# Mutating a nanobody against a CopY family regulator

The target is a CopY family transcriptional regulator from Eubacteriales.

Target sequence: MKALSTSEEQVMAALWACGKPATRRQIAAKLPPDCVWADSTLLNFLLRLEAKGYVRPEKQGNKNIYTPLVRRVTYCGAVSAAHLQTLYGGDLRSMVAALSDTGRITNAEMERLARWLDIRVAESPEYDYD

Starting nanobody, numbered sequentially along the chain: QVQLVESGGGLVQAGGSLRLSCAASGFTLPIISTAWYRQAPGKEREWVAAISSDEGLTRYADSVKGRFTISRDNAKNTVYLQMNSLKPEDTAVYYCNVQPLTESGNTIRYWGQGTQVTVSA

Co-folded model of the target and the binder:
């Protein structure tokens, strides 16, 4: 999966937030408030995203409709997995510890994560007998 | 060397006006967006207004719509924030930032040092 620049990520996040294939204007309306770009600038980012395989433009009348080709969860999973491997050697506990020890997640968030993990482990299919 | 210099801050009475300037220099790549932010004591920095490089698009925070106007002078490479009908809650350090276009498309925003605006009751 090809890497995205920060601006390309912001455009993809805006497109995903549209919830459906979207025009350039609809995408622009979902950008962060300080991302006020000329129309040609946004079009250039969309052309880069098309070249990277993230969007497909299709004509509808006199404007393009952009379809995301990569789902948000697929992209987020891939980027997170790459960071986990590169920075933490694939050790998820080390990543969570770094966030917790630096105050970037709260104790309440840690408790919610622990409960979520308990539920997910309890729902896993069992291969072996007890 | 890239620089952003804000100016035009000061002390003004409620209902008054100020004009802030953000002069950009040393950028080798085109600037595609300029924004104003502000930070009041004890609060997080908040976005105020933004303008595209071609002046075709502007956007304002709801709290300043109708009172503030962002504009630019391309000959001087300077962006302005005209602040009218100022209120005490507009008191803050005002920062500009700029987004240059990079070959990679990365968002690297450069921040100025800020200019103090104080609005007395």
């Amino acid at each position: 999966m090809k890497a995205l620049s920060t601006s390309e990520e912001q455009v993809m996040a805006a497109l995903w937030a549209c919830g459906k294939p979207a025009t350039r204007r609809q995408i622009a309306a979902k950008l962060p408030p300080d991302c006020v770009w000329a129309d040609s600038t946004l079009l250039n980012f969309l052309l880069r995203l098309e070249a990277k395989g993230y969007v497909r433009p299709e004509k509808q009348g006199n404007k393009n409709i952009y379809t995301p080709l990569v789902r948000r969860v697929t992209y987020c999973g891939a980027v997170s997995a790459a960071h986990l491997q590169t920075l933490y050697g694939g050790d998820l506990r080390s990543m969570v510890a770094a966030l917790s020890d630096t105050g970037r997640i709260t104790n309440a968030e840690m408790e919610r994560l622990a409960r979520w993990l308990d539920i997910r482990v309890a729902e896993s299919p069992e291969y072996d007998y007890d | 060397q890239v620089q952003l210099v804000e100016s035009g801050g000061g002390l003004v009475q409620a209902g008054g006006s100020l004009r802030l300037s953000c002069a950009a220099s040393g950028f080798t790549l085109p600037i595609i967006s300029t924004a104003w932010y502000r930070q009041a004591p004890g609060k997080e920095r908040e976005w105020v207004a933004a303008i595209s490089s071609d002046e075709g698009l502007t956007r304002y925070a709801d709290s300043v719509k109708g009172r503030f106007t962002i504009s630019r002078d391309n000959a001087k490479n300077t962006v302005y924030l005209q602040m009218n009908s100022l209120k005490p809650e507009d008191t803050a350090v005002y920062y500009c930032n700029v987004q240059p276009l990079t070959e990679s498309g990365n968002t690297i925003r450069y921040w100025g040092q800020g200019t103090q605006v104080t609005v007395s009751a």

All structures and binding changes here come from a computational model that assesses predicted interfaces, and none is measured.

## Round 1

The nanobody changes S to N at position 33 in CDR1 and T to L at position 107 in CDR3. The predicted effect is positive, and this variant becomes the parent. N33 keeps serine's hydrogen bonds to the backbone of target D34 and V36. L107 gives up threonine's hydrogen bond to target S7, but lies against T6, S7 and W37 and bonds to T6 through its backbone. The added nonpolar contact plausibly helps, though neither mutation is tested alone.

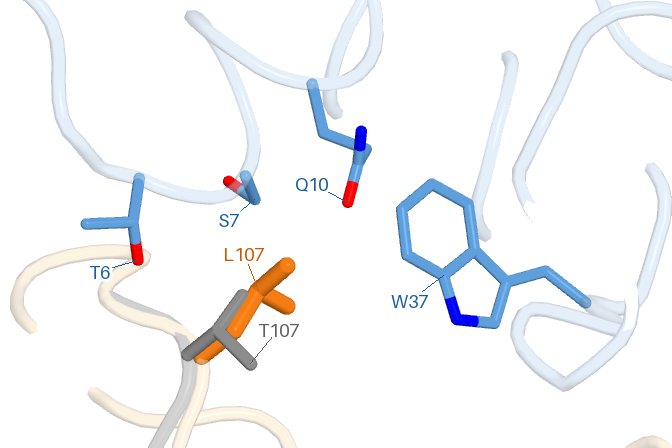
T to L at position 107 near target T6, S7, Q10 and W37, with the old side chain gray, the new one orange and the target blue. Here and below, any dashes link polar atoms that lie close in one sampled model; the description keeps to bonds found in a majority of the models.

## Round 2

Next come I to L at position 32 and N to K at position 33 in CDR1, with R to S at position 59 in CDR2. They come out far behind in the prediction, with no reliable pose. In the parent, I32 touches target W37 and T41, while N33 and R59 bond to the backbone of the target's P32–V36 loop. Lysine may be too long for that job and serine too short.

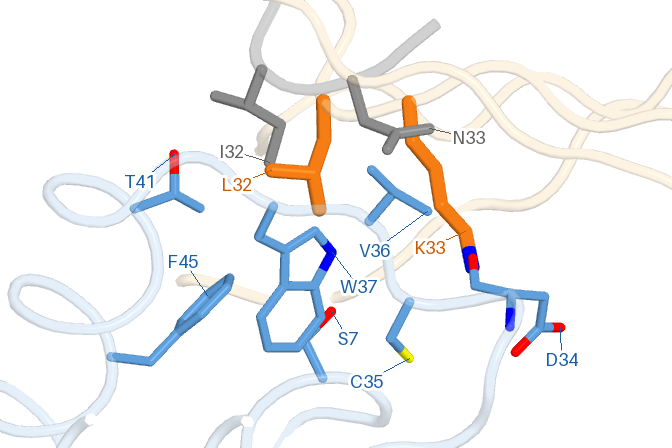
I to L at position 32 and N to K at position 33, with target D34, V36, W37, T41 and F45.

## Round 3

The mutations are S to W at position 53 and D to L at position 54 in CDR2, and R to V at position 109 in CDR3. They are predicted to be strongly deleterious, and the complex cannot be modelled confidently. The parent's S53 has no consistent contact and D54 only grazes target A38. R109, however, forms a salt bridge with target D34 and bonds to its backbone, which valine's side chain cannot do.

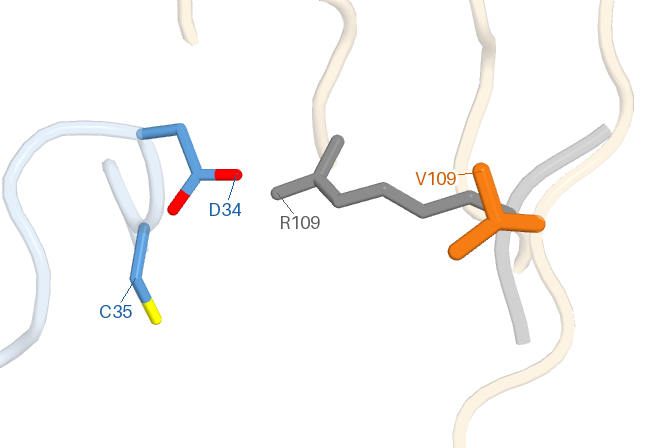
R to V at position 109, beside target D34 and C35.

## Round 4

This round combines I to T at position 32, L to F at position 57 in CDR2 and T to W at position 102 in CDR3. The predicted effect is sharply negative, and the binding mode becomes uncertain. Threonine offers less nonpolar surface to target W37 and T41. The new aromatic rings replace residues that only skim target V36–D39 and R48, so crowding is also possible.

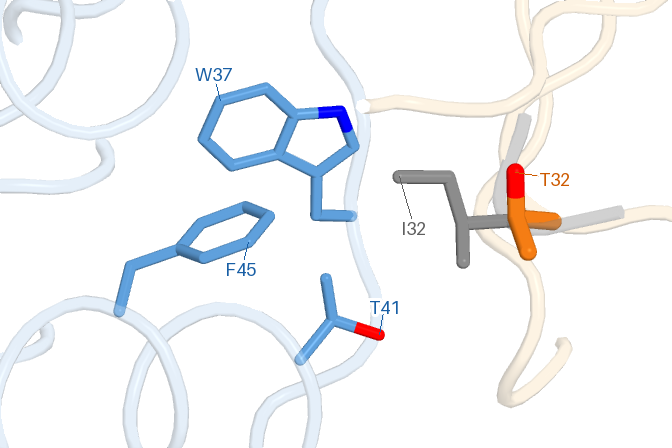
I to T at position 32, laid onto the parent's pose, with target W37, T41 and F45.

## Round 5

CDR3 takes Q to L at position 99 and T to V at position 102. The pair falls far behind in the prediction and yields no trustworthy complex. T102 is marginal at target R48, whereas Q99 hydrogen-bonds to target W37. Leucine cannot supply that bond, making it the likelier culprit.

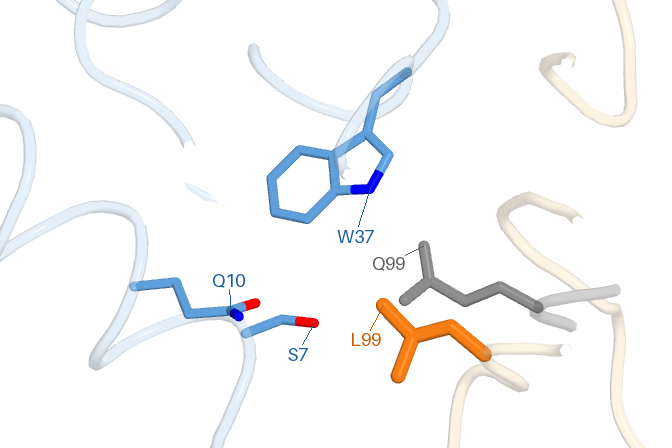
Q to L at position 99, near target S7, Q10 and W37.

## Round 6

With S to D at position 104 and R to H at position 109, both in CDR3, the predicted effect is strongly negative. D104, like serine, only brushes target S5 and R48. Histidine, shorter and mostly uncharged, loses arginine's hold on target D34. The bonds from Q99 to target W37 and between the backbones of G105 and target S7 also go, as does I32's contact with T41, suggesting that R109 steadies the wider interface.

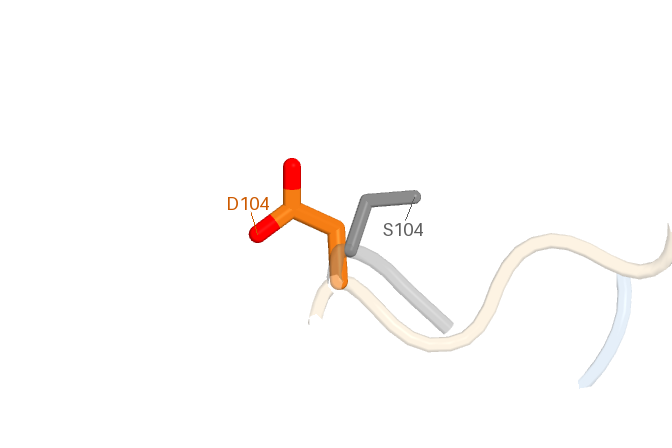
S to D at position 104, with no target residue close enough to be drawn.

## Round 7

The variant carries I to L at position 32 and S to D at position 53. It comes out ahead in the prediction and becomes the parent. L32 keeps target W37 and T41 and also reaches F45, while D53 just approaches A38. Elsewhere, R109 settles against target D34 as A50 slips off it. Leucine's different branching may suit this hydrophobic patch, although the credit belongs to the pair.

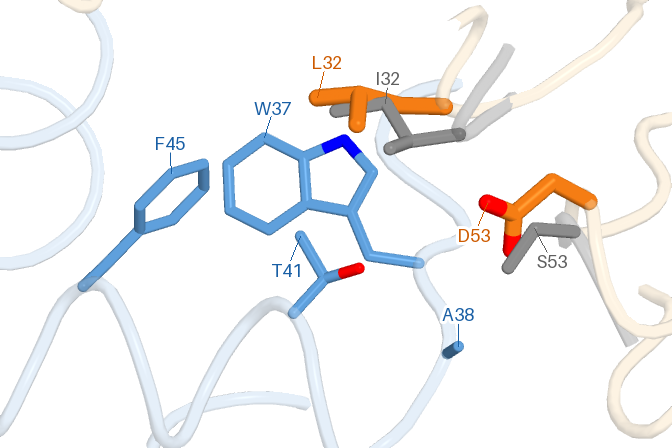
I to L at position 32 and S to D at position 53, with target W37, A38, T41 and F45.

## Round 8

Changing L to N at position 57 and L to A at position 101 in CDR3 is predicted to be neutral, so the parent stays. Where leucine made only glancing contact, N57 hydrogen-bonds to target D39 and the W37 backbone. Alanine gives up L101's contact with target F45, and L32 loses both W37 and F45. A polar gain may be offsetting a hydrophobic loss.

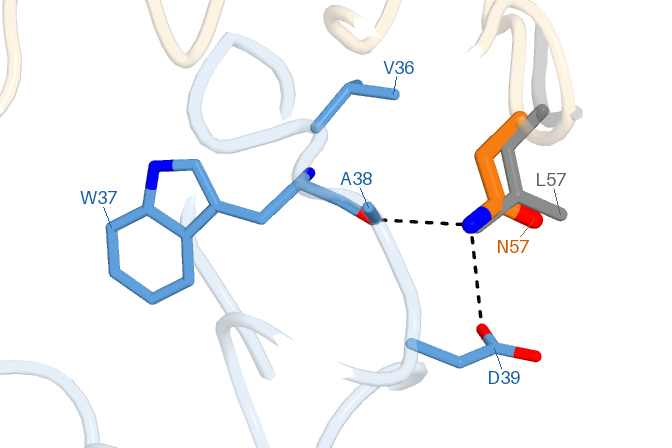
L to N at position 57, near target V36, W37, A38 and D39.

## Round 9

Here the mutations are S to E at position 52 and D to E at position 54 in CDR2, plus S to T at position 104. The predicted effect is heavily negative, with no dependable placement of the nanobody. The parent's S52 sits against target V36 and W37, and D54 against A38, while S104 is peripheral. Longer acidic side chains may fit poorly on this nonpolar stretch, which is flanked by target D34 and D39.

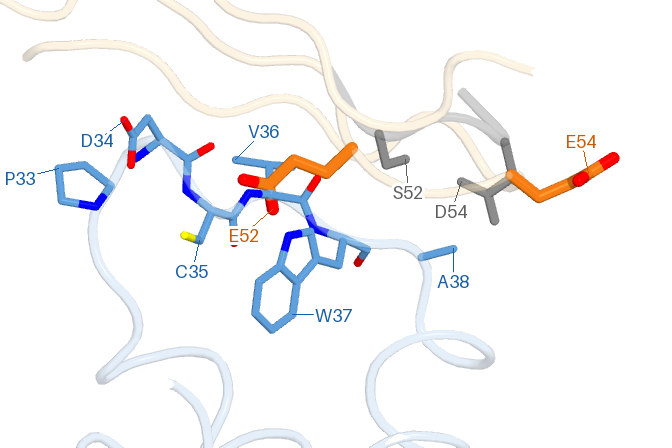
S to E at position 52 and D to E at position 54, laid onto the parent's pose, with target P33 through A38.

## Round 10

CDR3 receives T to D at position 102, S to D at position 104 and R to F at position 109. These are predicted to be highly deleterious, and the pose is unresolved. T102 and S104 contribute little contact in the parent, so suspicion falls on phenylalanine, which cannot pair with the charge of target D34.

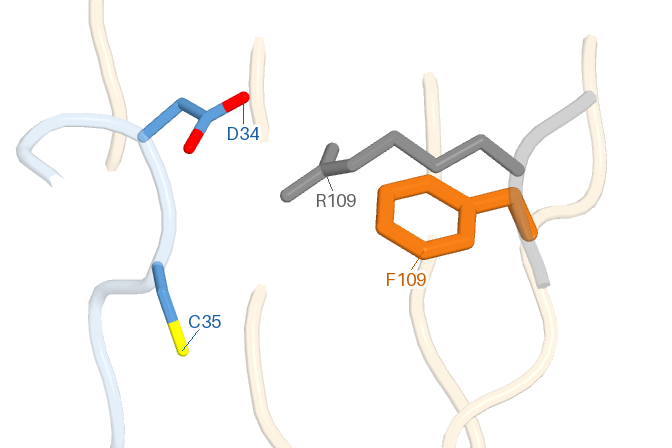
R to F at position 109, beside target D34 and C35.

## Round 11

N to K at position 33 is paired with S to E at position 104. The variant lands far behind in the prediction, without a credible pose. S104 hardly meets target S5, but N33 bonds to the backbone of target D34 and V36. As in round 2, lysine may overshoot a site that suits a short polar group.

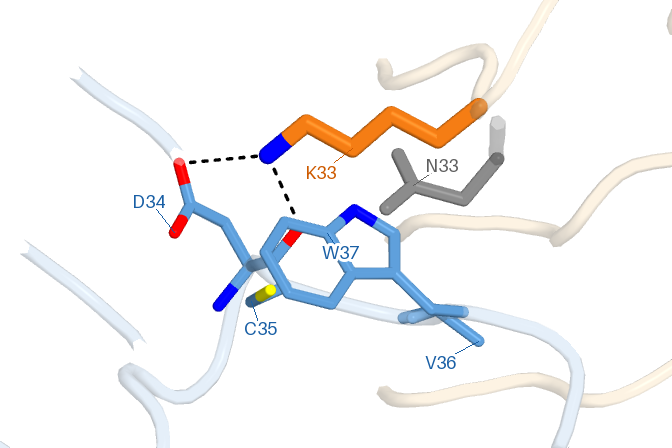
N to K at position 33, near target D34, C35, V36 and W37.

## Round 12

The mutations Q to E at position 99 and L to R at position 107 have a large negative predicted effect. Locally, little changes: E99 still bonds to target W37, and R107 keeps leucine's contacts and adds C35. Farther away, N33 loses its bond to target D34, framework Y37 no longer rests against D34, and L32 leaves F45. The new charges may shift the fit, but the contacts do not clearly explain so large a drop.

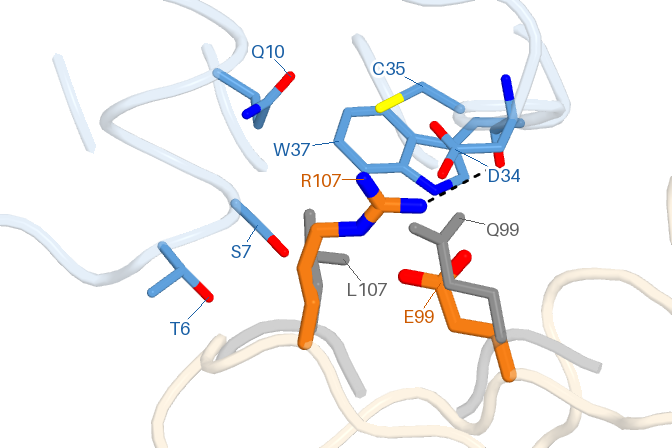
L to R at position 107 and Q to E at position 99, with target T6, S7, C35 and W37.

## Round 13

This variant has L to K at position 57, P to A at position 100 in CDR3 and S to D at position 104. The combination is predicted to be beneficial and becomes the parent. K57 turns a glancing contact into a salt bridge with target D39. Position 100 stays off the target and position 104 still only grazes S5. The charge pair is the most visible explanation, though it is not isolated, and the gain comes despite L32 losing target T41 and F45.

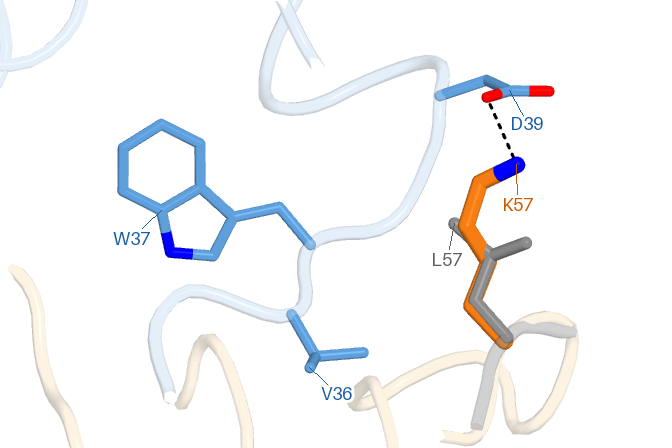
L to K at position 57, near target V36, W37 and D39.

## Round 14

S to K at position 52 and T to S at position 58 in CDR2 accompany G to E at position 105 in CDR3. Together they come out far behind in the prediction. E105 gains a salt bridge with target R48 and keeps backbone bonds to S5 and S7, though no longer to the S7 backbone. K52 extends from target V36 and W37 to A38, and position 58 loses its faint touch on V36. Meanwhile K57's bridge to target D39 disappears, so the larger side chains may be gaining contacts at the expense of the overall fit.

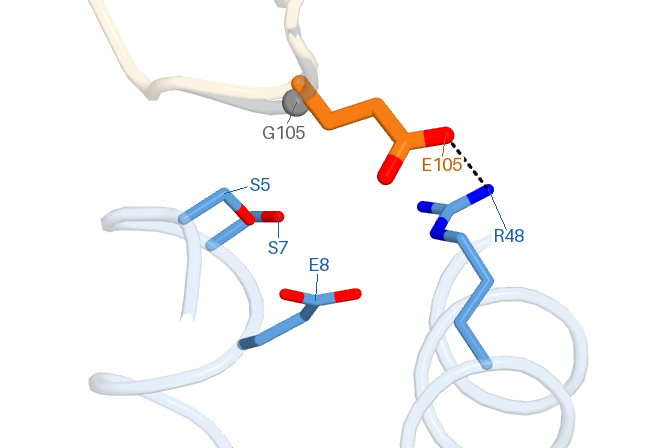
G to E at position 105, near target S5, S7, E8 and R48.

## Round 15

The mutations are S to Y at position 52, L to I at position 107 and R to L at position 109. Their predicted effect is severely negative, leaving the docking uncertain. Tyrosine may crowd target V36 and W37, isoleucine reshapes the contact with T6, S7 and W37, and leucine cannot bridge to D34. Any of these could contribute.

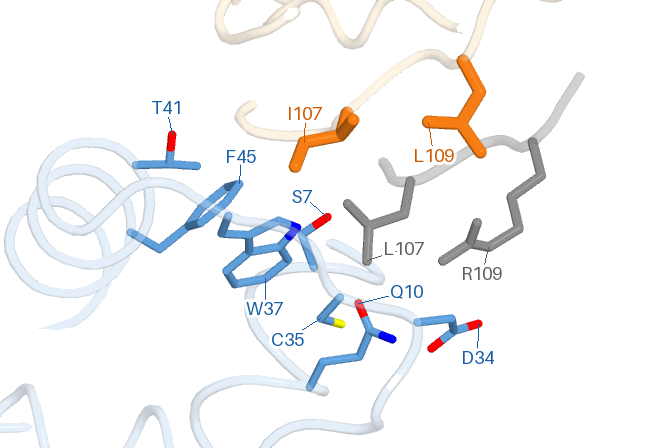
L to I at position 107 and R to L at position 109, with target S7, D34, C35 and W37.

## Round 16

L to N at position 32, A to L at position 50 in CDR2 and L to K at position 101 are predicted to be very deleterious. No convincing complex emerges. Polar groups replace the leucines that cover target W37 and F45, probably a poor match for those rings, and L50 may be too large where alanine meets V36.

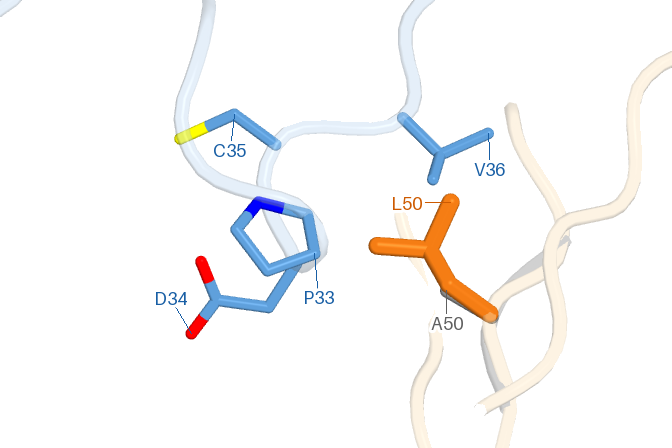
A to L at position 50, laid onto the parent's pose, with target P33, D34, C35 and V36.

## Round 17

With L to W at position 32 and T to V at position 58, the design is far behind in the prediction, and its pose is unreliable. T58 scarcely reaches target V36, while L32 sits directly against W37. Tryptophan is hydrophobic too, but may be too bulky here.

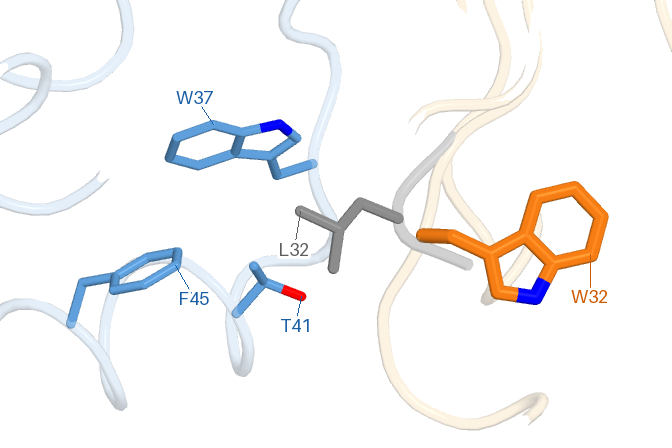
L to W at position 32, near target W37, T41 and F45.

## Round 18

L to R at position 32 comes with D to T at position 104. The predicted effect is strongly negative. R32 leaves target W37 for T41, and position 104 drifts from S5 toward R48. Despite new contacts from N33, R59 and N106, the backbone bonds from G105 to target S7 and from L107 to T6 are lost. A charged residue at 32 may unseat the nanobody enough to loosen CDR3.

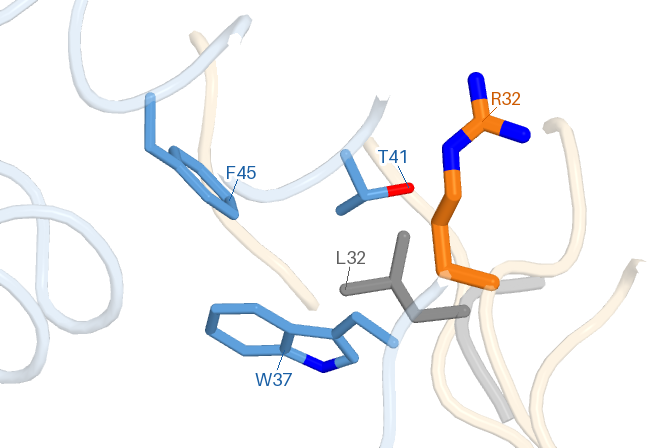
L to R at position 32, near target W37, T41 and F45.

## What the predictions favor

The best design is the round 13 variant, which carries L32, N33, D53, K57, A100, D104 and L107. It comes out far ahead of the start in the prediction, with a confidently modelled interface.

Its sequence: QVQLVESGGGLVQAGGSLRLSCAASGFTLPILNTAWYRQAPGKEREWVAAISDDEGKTRYADSVKGRFTISRDNAKNTVYLQMNSLKPEDTAVYYCNVQALTEDGNLIRYWGQGTQVTVSA

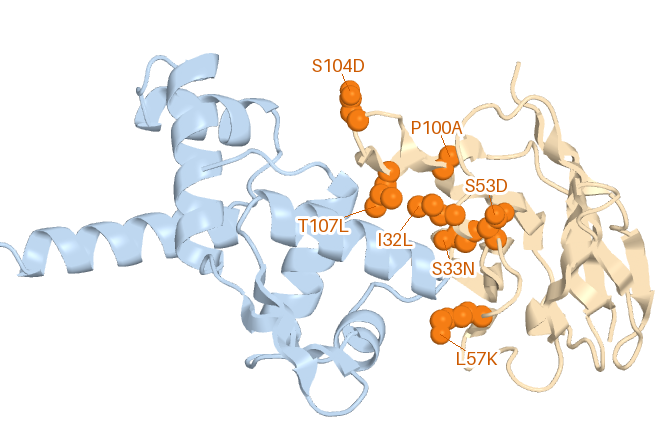
The whole final complex, with the target pale blue, the nanobody pale orange and the side chains that differ from the start as orange spheres.

The predictions favor a close fit around the target's P33–A38 loop. Target D34 is held by the nanobody's R109 and framework Y37, while W47 and R59 lie against P33. A short polar residue at position 33 bonds to the loop backbone, and small residues at 50 and 52 sit against V36. Target W37 takes a hydrogen bond from Q99 and suits medium-sized aliphatic side chains at 32 and 107.

Around this core, the model favors lysine at 57 opposite target D39 and leucine at 101 against F45. The backbone of CDR3, with glycine at 105, holds target S5–S7. Position 104 makes little contact and can accommodate aspartate.

The predictions argue against replacing R109, putting lysine at 33, enlarging 50 or 52, or making 32 polar or bulky. Since every mutation is tested in combination, these remain inferences. An added salt bridge is not enough by itself, and the favored designs preserve the hold on target D34 and W37.